# Tuning a Nanobody Against a Clostridium Thioredoxin Family Protein

The target is a thioredoxin family protein from Clostridium, and the binder is a nanobody, a single-domain antibody.

Target sequence: MMMKITASKEVENLINNEPISIVYFTGTTCMACDVIKEKVSEIIKGYPKVKMGIINGEEEVKLAADYSVFSLPLLILYVDGKESFRASRNFSVLEFTEILDRYYTMMEL

Starting nanobody: QVQLQESGGGLVQPGGSLRLSCAASGTIVSSTLMGWYRQAPGKERELVASINRRGRINYAESVEGRFTISRDNVKNTLYLQMNSLKPEDTAMYYCRDMLSGSWGQGTQVTVSS

Structure prediction before any mutation:
Amino acid sequence: MMMKITASKEVENLINNEPISIVYFTGTTCMACDVIKEKVSEIIKGYPKVKMGIINGEEEVKLAADYSVFSLPLLILYVDGKESFRASRNFSVLEFTEILDRYYTMMEL
Amino acid sequence: QVQLQESGGGLVQPGGSLRLSCAASGTIVSSTLMGWYRQAPGKERELVASINRRGRINYAESVEGRFTISRDNVKNTLYLQMNSLKPEDTAMYYCRDMLSGSWGQGTQVTVSS
């Protein structure tokens, strides 16, 4: 499940109200960002308790800076309210899925 | 390159059963996230079952309890056992390596009322 986020409170609600969540910072002119977003979106269909929030880091510059996001795209995985993994555009889909699966299993979801 | 070949589709009456197979090459079915998708006429392709390398299985609500995904690591083959079939299960069924994004060509399942 994906949702567009434009405010800090929405990010906090996602991270704190979901056992596992993804915060994805993207840009409006970034074609690679859309490809990565779609790939992650398909992967999380195998993990239905995972929620994903999408933030335009070109528009929400302060929000991106607040989360130490200094290049786009950036994917951040949160588990039980804490950051467990972050990756730039060169991330390994296999590595991401392994990390996600490990936490999903540990939390008995 | 990943190659996926589905088989086992056919015509079956409501309440019947079918077992779909997906033979894989260029990937190992136990080393990735594998899924069965289906596409009914006029609808979007939807995930109905998935299994990852650790054996975690997920089902769509519409098929849970009736469909069983499994794999044979020796034959490098993914299976979908479909029981208690309903007319609404009529669709083209596709095997997918969800990490690489590769699709099979599909196999038709038709459940006639």

Every structure and every outcome below is computed; none comes from a laboratory measurement. Residue numbers simply count along each chain as shown, not by an antibody numbering scheme.

## Where CDR2 begins and CDR3 reaches in

Round 1 tries S50N + M98T. Binder S50, at the start of the second binding loop (CDR2), makes only slight contact with target G46. Binder M98, in the third loop (CDR3), lightly touches target E42, I43 and G46. Predicted affinity is lower with the pair, and the starting design remains the running best. The model offers no trustworthy placement for the edited binder, so there are no new contacts to read. One possible reason is that threonine, shorter and more polar than methionine, gives I43 less greasy surface, but the two edits are not separated.

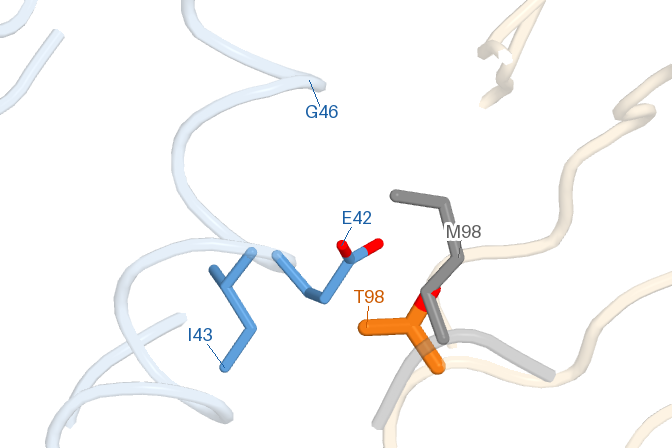
M98T near target residues E42, I43 and G46, laid onto the earlier pose, with the old side chain in gray, the new one in orange and the target's residues in blue. Throughout, dashed lines are the polar contacts of just the one model drawn; some don't hold up in repeat predictions, and the text doesn't count them.

Round 2 tries S50T + L99M. S50 still makes its slight contact with G46, while binder L99, in CDR3, sits against target I43, V93 and T97. The result is a predicted gain, and this design becomes the running best. T50 now rests firmly against G46. M99 gives up I43 but keeps V93 and T97 and adds L94, and the unedited L33 also gains contact with G46. Methionine's longer, flexible chain may suit this nonpolar patch, though the round cannot say which edit matters more.

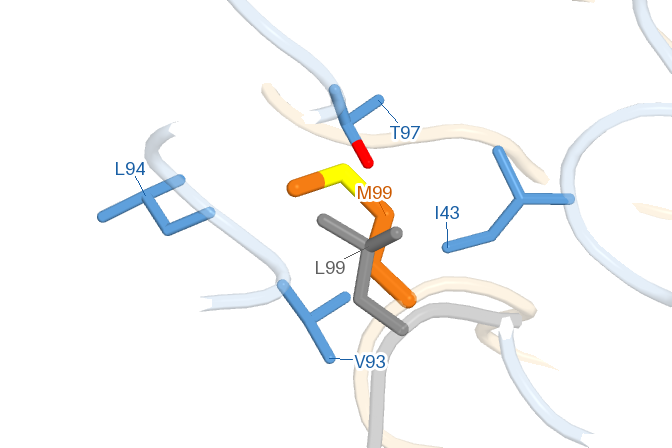
L99M beside target residues I43, V93, L94 and T97.

## The charged side of CDR2, CDR1 and the loop's far edge

Round 3 tries R54K. Binder R54, in CDR2, lies against target D101, an acidic residue on a helix. Predicted affinity falls sharply, and the edit is dropped. No reliable pose emerges for K54. Because lysine keeps the positive charge, charge alone probably does not account for what arginine does here.

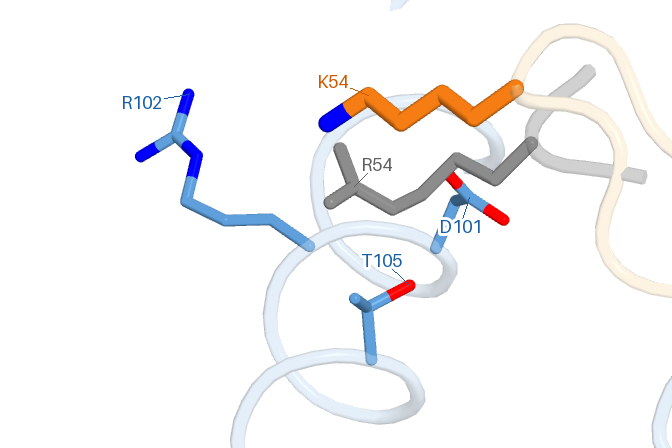
R54K near target residues D101, R102 and T105.

Round 4 tries L33Y + R96Y. Binder L33, in the first loop (CDR1), nestles against target I43 and G46. Binder R96, in CDR3, touches target E42 and forms a salt bridge with it. Predicted binding is much weaker, so the running best stays in place. The model cannot settle the edited complex. Uncharged Y96 cannot replace the salt bridge to E42, which may be part of the cost; how much Y33 adds is unknown.

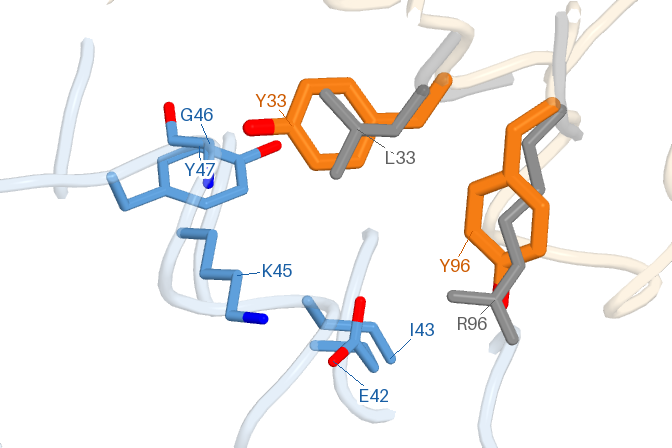
L33Y and R96Y laid onto the earlier pose, with target residues E42, I43, K45, G46 and Y47.

Round 5 tries N58I. Binder N58, near the end of CDR2, uses its side chain to hydrogen-bond the backbone of target G46 and also rests against target P48. The edit is predicted to diminish binding and is not kept. Once more there is no dependable pose. Isoleucine's side chain cannot hydrogen-bond, so the link to G46 is a likely loss.

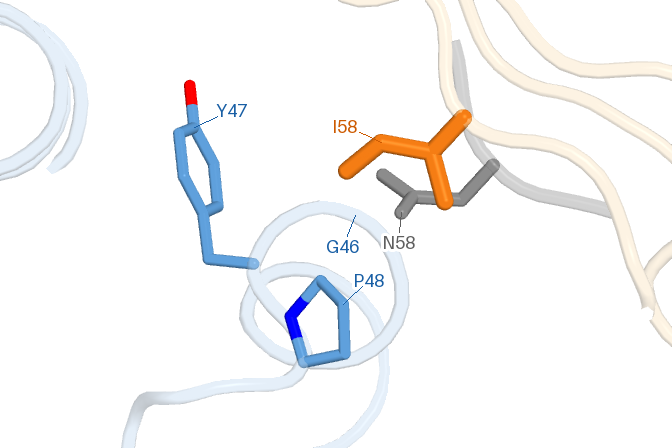
N58I beside target residues G46, Y47 and P48.

## The middle of CDR2, with partners in CDR1 and CDR3

Round 6 tries R53M. Binder R53, in CDR2, has no lasting contact with the target in the running best. Predicted affinity is higher, and M53 is carried forward. The new side chain settles against target T97 and D101. A flexible, nonpolar methionine probably finds surface here that the arginine was not using.

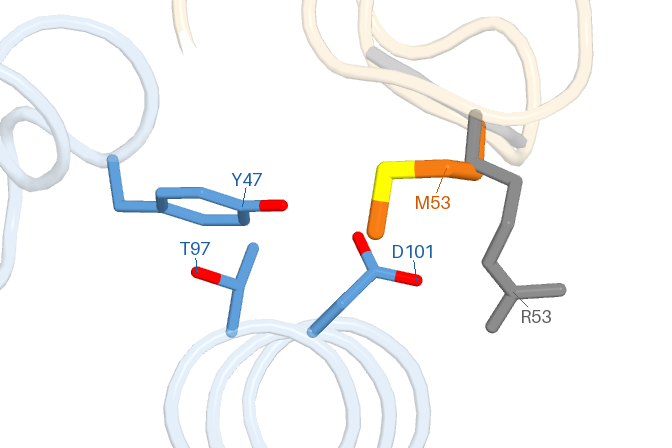
R53M with target residues Y47, T97 and D101.

Round 7 tries L33D + R56I + R96T. L33 covers I43 and G46, and R96 holds its salt bridge with E42. Binder R56, in CDR2, lies against target Y104 and hydrogen-bonds the backbone of target L109. The combination brings a large predicted loss, and the running best is unchanged. The edited binder has no pose worth trusting. The chemistry is unfavorable on paper at all three sites: a charged aspartate replaces a greasy contact, and neither I56 nor T96 carries arginine's charge. Their separate shares are unknown.

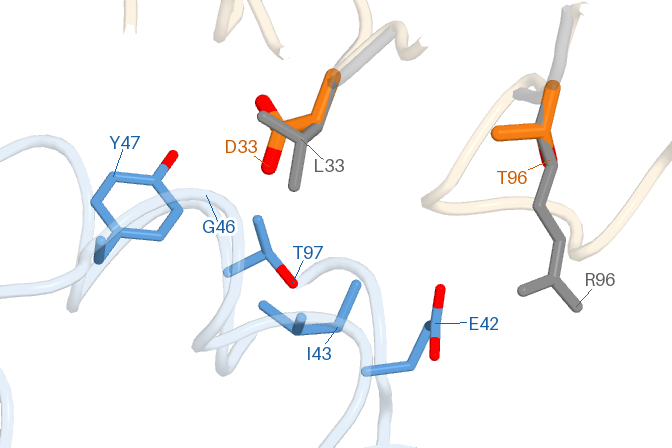
L33D and R96T laid onto the earlier pose, near target residues E42, I43, G46, Y47 and T97.

Round 8 tries R54Y + R56Y. R54 pairs with D101 through a salt bridge but also sits close to target R102, which has the same charge. R56 keeps its contacts with Y104 and L109. Predicted binding weakens greatly, and both arginines stay. No credible pose is available for the double edit. Tyrosine is neutral, so the salt bridge to D101 cannot survive, which may explain some of the drop.

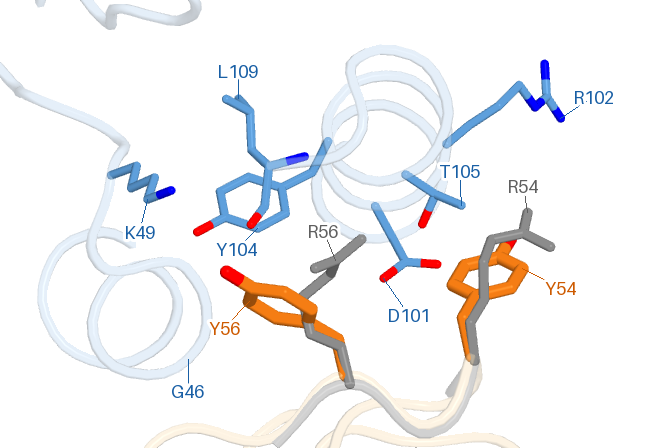
R54Y and R56Y laid onto the earlier pose, with target residues G46, K49, D101, R102, Y104, T105 and L109.

Round 9 tries L33I + M53Y + R54L. Before the change, L33 meets I43 and G46, M53 meets T97 and D101, and R54 has its salt bridge with D101 and its uneasy closeness to R102. Predicted affinity rises, and all three edits enter the running best. I33 keeps I43 only, Y53 reaches L94 and T97, and L54 lies against T97, E98 and D101. R56 shifts too, touching Y47, bridging to D101 and hydrogen-bonding T105. In exchange, Y37 loses its hydrogen bond to E42, N52 loses one to D101, and T50 loses its firm contact with G46. Neutral L54 removes the like-charge crowding with R102, a plausible benefit, but no single edit can claim the gain.

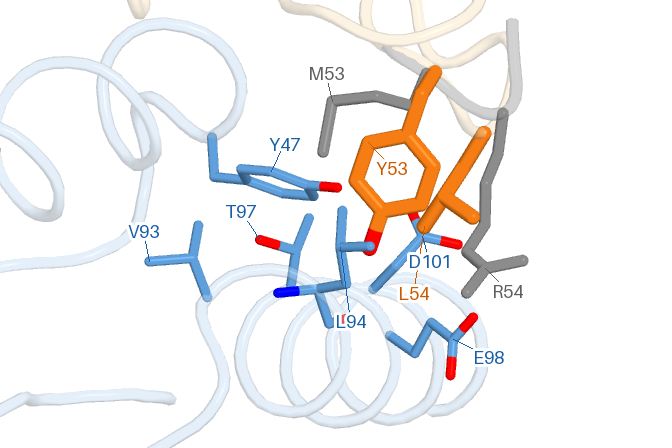
R54L and M53Y, with the old binder laid onto the new pose, near target residues Y47, V93, L94, T97, E98 and D101.

Round 10 tries R56Y by itself. R56 now touches Y47, bridges to D101 and hydrogen-bonds T105. Predicted affinity drops steeply, so R56 is retained. The model finds no convincing pose for Y56. Losing the positive charge that faces D101 is the likeliest reason, and here no other edit clouds the comparison.

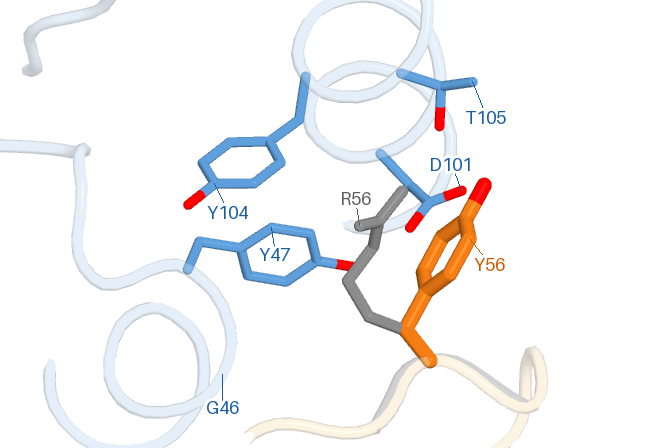
R56Y laid onto the earlier pose, with target residues G46, Y47, D101, Y104 and T105.

Round 11 tries I33V + Y53H + L54K. I33 covers I43, Y53 covers L94 and T97, and L54 spans T97, E98 and D101. Predicted binding is far weaker, and none of the three is kept. V33 still meets I43, and H53 touches T97 and E98, but K54 only grazes D101. Y37 and N52 regain hydrogen bonds to E42 and D101, R96 touches E42 more closely and moves away from K45, and M99 loses contact with target K39. The regained bonds evidently do not compensate. The broad contact lost at position 54 may be one cause among the three edits.

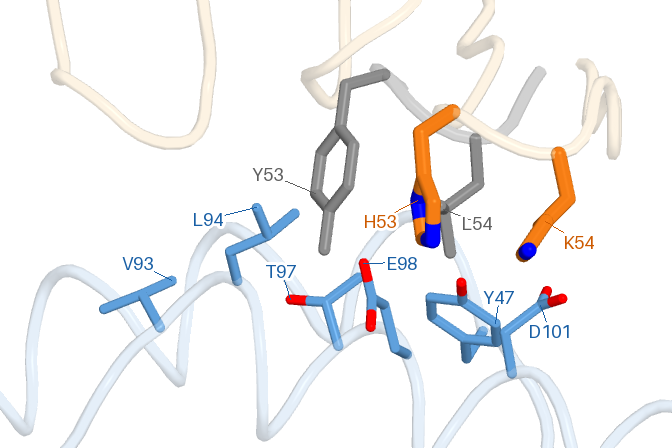
Y53H and L54K beside target residues Y47, V93, L94, T97, E98 and D101.

Round 12 tries L54R, restoring the starting residue at that position. L54 still lies across T97, E98 and D101. The edit brings a large predicted loss, and leucine stays. R54 regains a salt bridge with D101, while Y37 and N52 again hydrogen-bond E42 and D101. N58 switches its hydrogen bond from the backbone of K45 to that of G46. However, position 54 loses T97 and E98, I33 loses I43, and Y53 loses L94. With these neighbors, the nonpolar contact appears to be worth more than the extra charge pair.

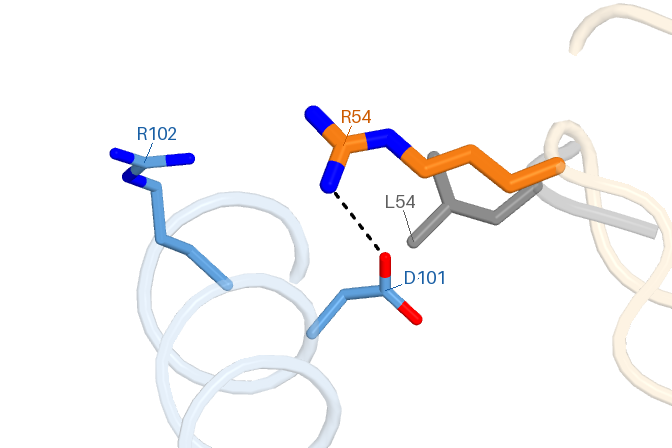
L54R, with the old binder laid onto the new pose, near target residues D101 and R102.

Round 13 tries Y53M + L54I + R96E. Y53 meets L94 and T97, L54 meets T97, E98 and D101, and R96 bridges to E42 while sitting near the like-charged K45. Predicted affinity is lower, and the running best holds. I54 keeps all three of leucine's contacts, M53 moves to V93, and E96 has no lasting contact. Glutamate would face E42 with the same negative charge, so position 96 is a reasonable suspect, though not an isolated one.

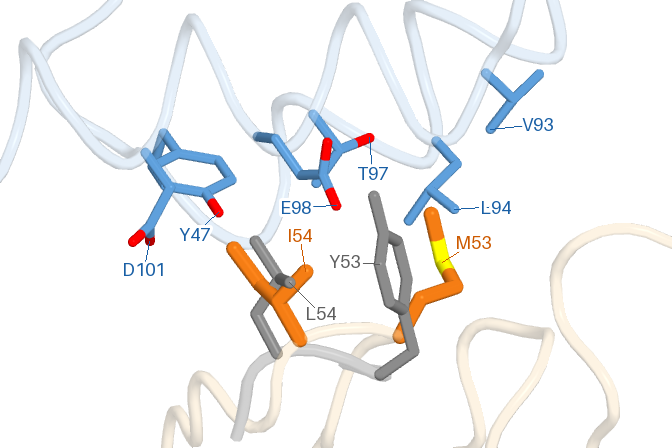
L54I and Y53M with target residues Y47, V93, L94, T97, E98 and D101.

Round 14 tries Y53R, which brings back the starting residue at 53. Y53 rests on L94 and T97. The edit is predicted to boost binding, and it joins the running best. R53 keeps T97 and forms a salt bridge with D101. I33 gains Y47, Y37 regains its hydrogen bond to E42, and N52 trades one to Y47 for one to the backbone of G46. L54 loses T97 and E98. The opposite charges of R53 and D101 offer a simple explanation, now that position 54 is no longer an arginine.

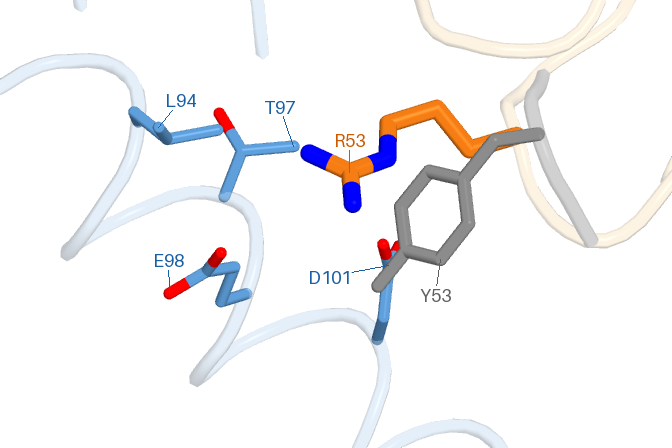
Y53R, with the old binder laid onto the new pose, near target residues L94, T97, E98 and D101.

## The floor of the site and its neighbors

Round 15 tries T50S. T50 makes only light contact with K45 and G46. Predicted binding is weaker, and threonine remains. S50 makes the same light contacts, so the contacts do not explain the loss.

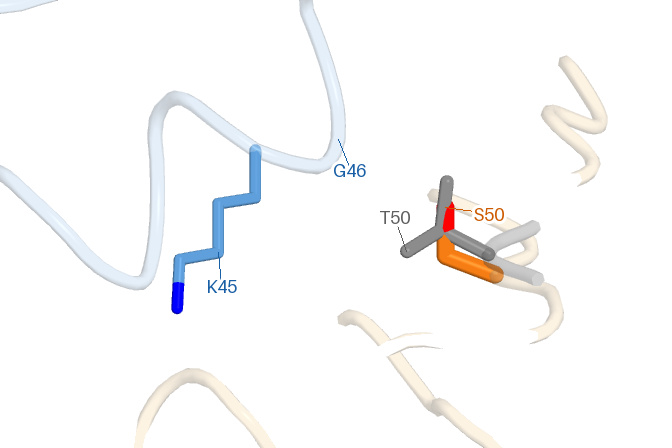
T50S beside target residues K45 and G46.

Round 16 tries I33V + T50S. I33 lies against I43 and Y47, and T50 lightly touches K45 and G46. Predicted affinity falls heavily, and neither edit is adopted. V33 keeps Y47 but loses I43; S50 looks unchanged. R53 adds contact with D101, while M98 loses E42 and K45. The drop is larger than for T50S alone, which suggests that smaller V33 adds to the harm by filling less space.

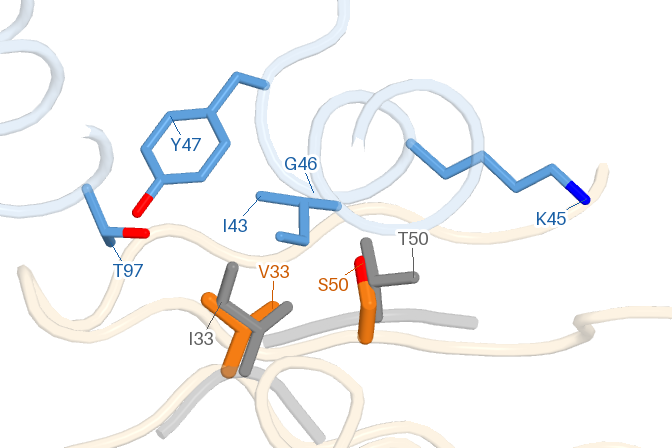
I33V and T50S with target residues I43, K45, G46, Y47 and T97.

Round 17 tries R53V + R56M + M98Y. R53 touches T97 and bridges to D101, R56 has only light contact with Y104 and L109, and M98 lies against E42 and K45. The predicted loss is large, and the running best is untouched. No pose can be relied on. Neutral V53 cannot keep the salt bridge to D101, a likely contributor, but the three effects remain tangled.

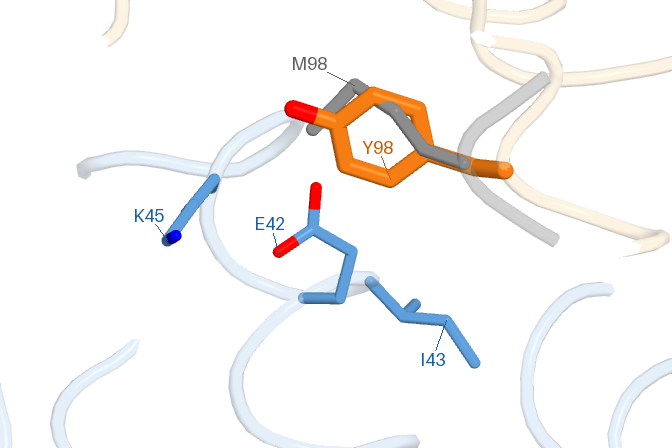
M98Y laid onto the earlier pose, with target residues E42, I43 and K45.

Round 18 tries N52P + R53K. Binder N52, in CDR2, rests on Y47 and uses its side chain to hydrogen-bond the backbone of G46. R53 keeps T97 and its salt bridge with D101. Predicted affinity is much lower, and both original residues stay. The edited complex has no confident placement. Proline's side chain cannot make asparagine's hydrogen bond, which may matter; K53 keeps the charge, and its own effect is unclear.

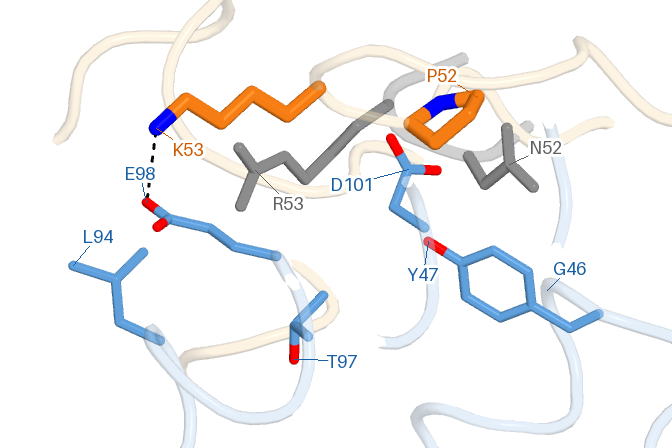
R53K and N52P near target residues G46, Y47, L94, T97, E98 and D101.

The overall best is the design from round 14. It differs from the start by L33I, S50T, R54L and L99M, with R53 back to its starting identity. Its predicted affinity is far higher than the starting design's, and its modelled interface is confident.

Final nanobody: QVQLQESGGGLVQPGGSLRLSCAASGTIVSSTIMGWYRQAPGKERELVATINRLGRINYAESVEGRFTISRDNVKNTLYLQMNSLKPEDTAMYYCRDMMSGSWGQGTQVTVSS

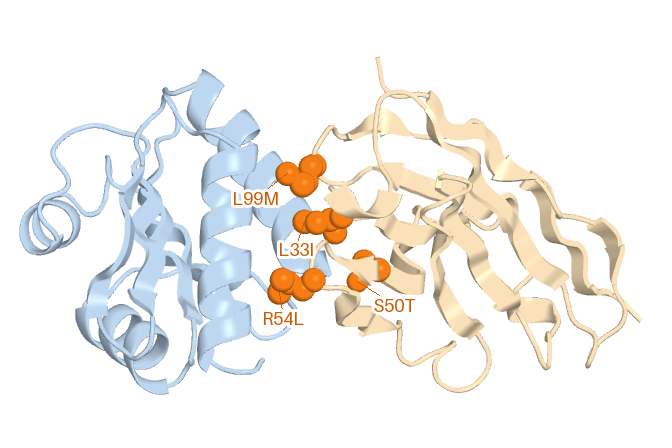
The whole final complex, with the target in pale blue, the binder in pale orange and the side chains that differ from the start shown as orange spheres.

## What this target wants from a binder

The predictions favor a greasy core edged with well-placed charge. At position 33, a medium-sized nonpolar side chain suits I43: leucine and isoleucine both serve, while tyrosine, aspartate and valine appear only in losing combinations. In CDR3, methionine at 99 covers V93, L94 and T97, though its gain arrives together with S50T. Methionine at 98 is also worth keeping, since threonine and tyrosine fare badly there, always in company.

Around D101, the predictions favor arginine at 53 beside leucine at 54. These positions depend on each other: methionine beats an arginine at 53 that has no lasting contact, yet arginine beats tyrosine once leucine occupies 54. Restoring arginine at 54 then costs a great deal. Arginine at 56 is also favored, and tyrosine alone is a costly replacement when R56 bridges to D101. In the final design its contacts are no longer prominent, so its role there is less certain.

Arginine at 96 suits acidic E42; tyrosine, threonine and glutamate all accompany losses, though never alone. Asparagine at 58 is favored over isoleucine, and asparagine at 52 looks useful for its hydrogen bond to G46. Threonine at 50 is preferred to serine, for reasons the contacts do not show.

What the predictions advise against is treating lysine as a stand-in for arginine, placing tyrosine wherever a loop meets the target, or counting salt bridges without checking what nonpolar contact they displace.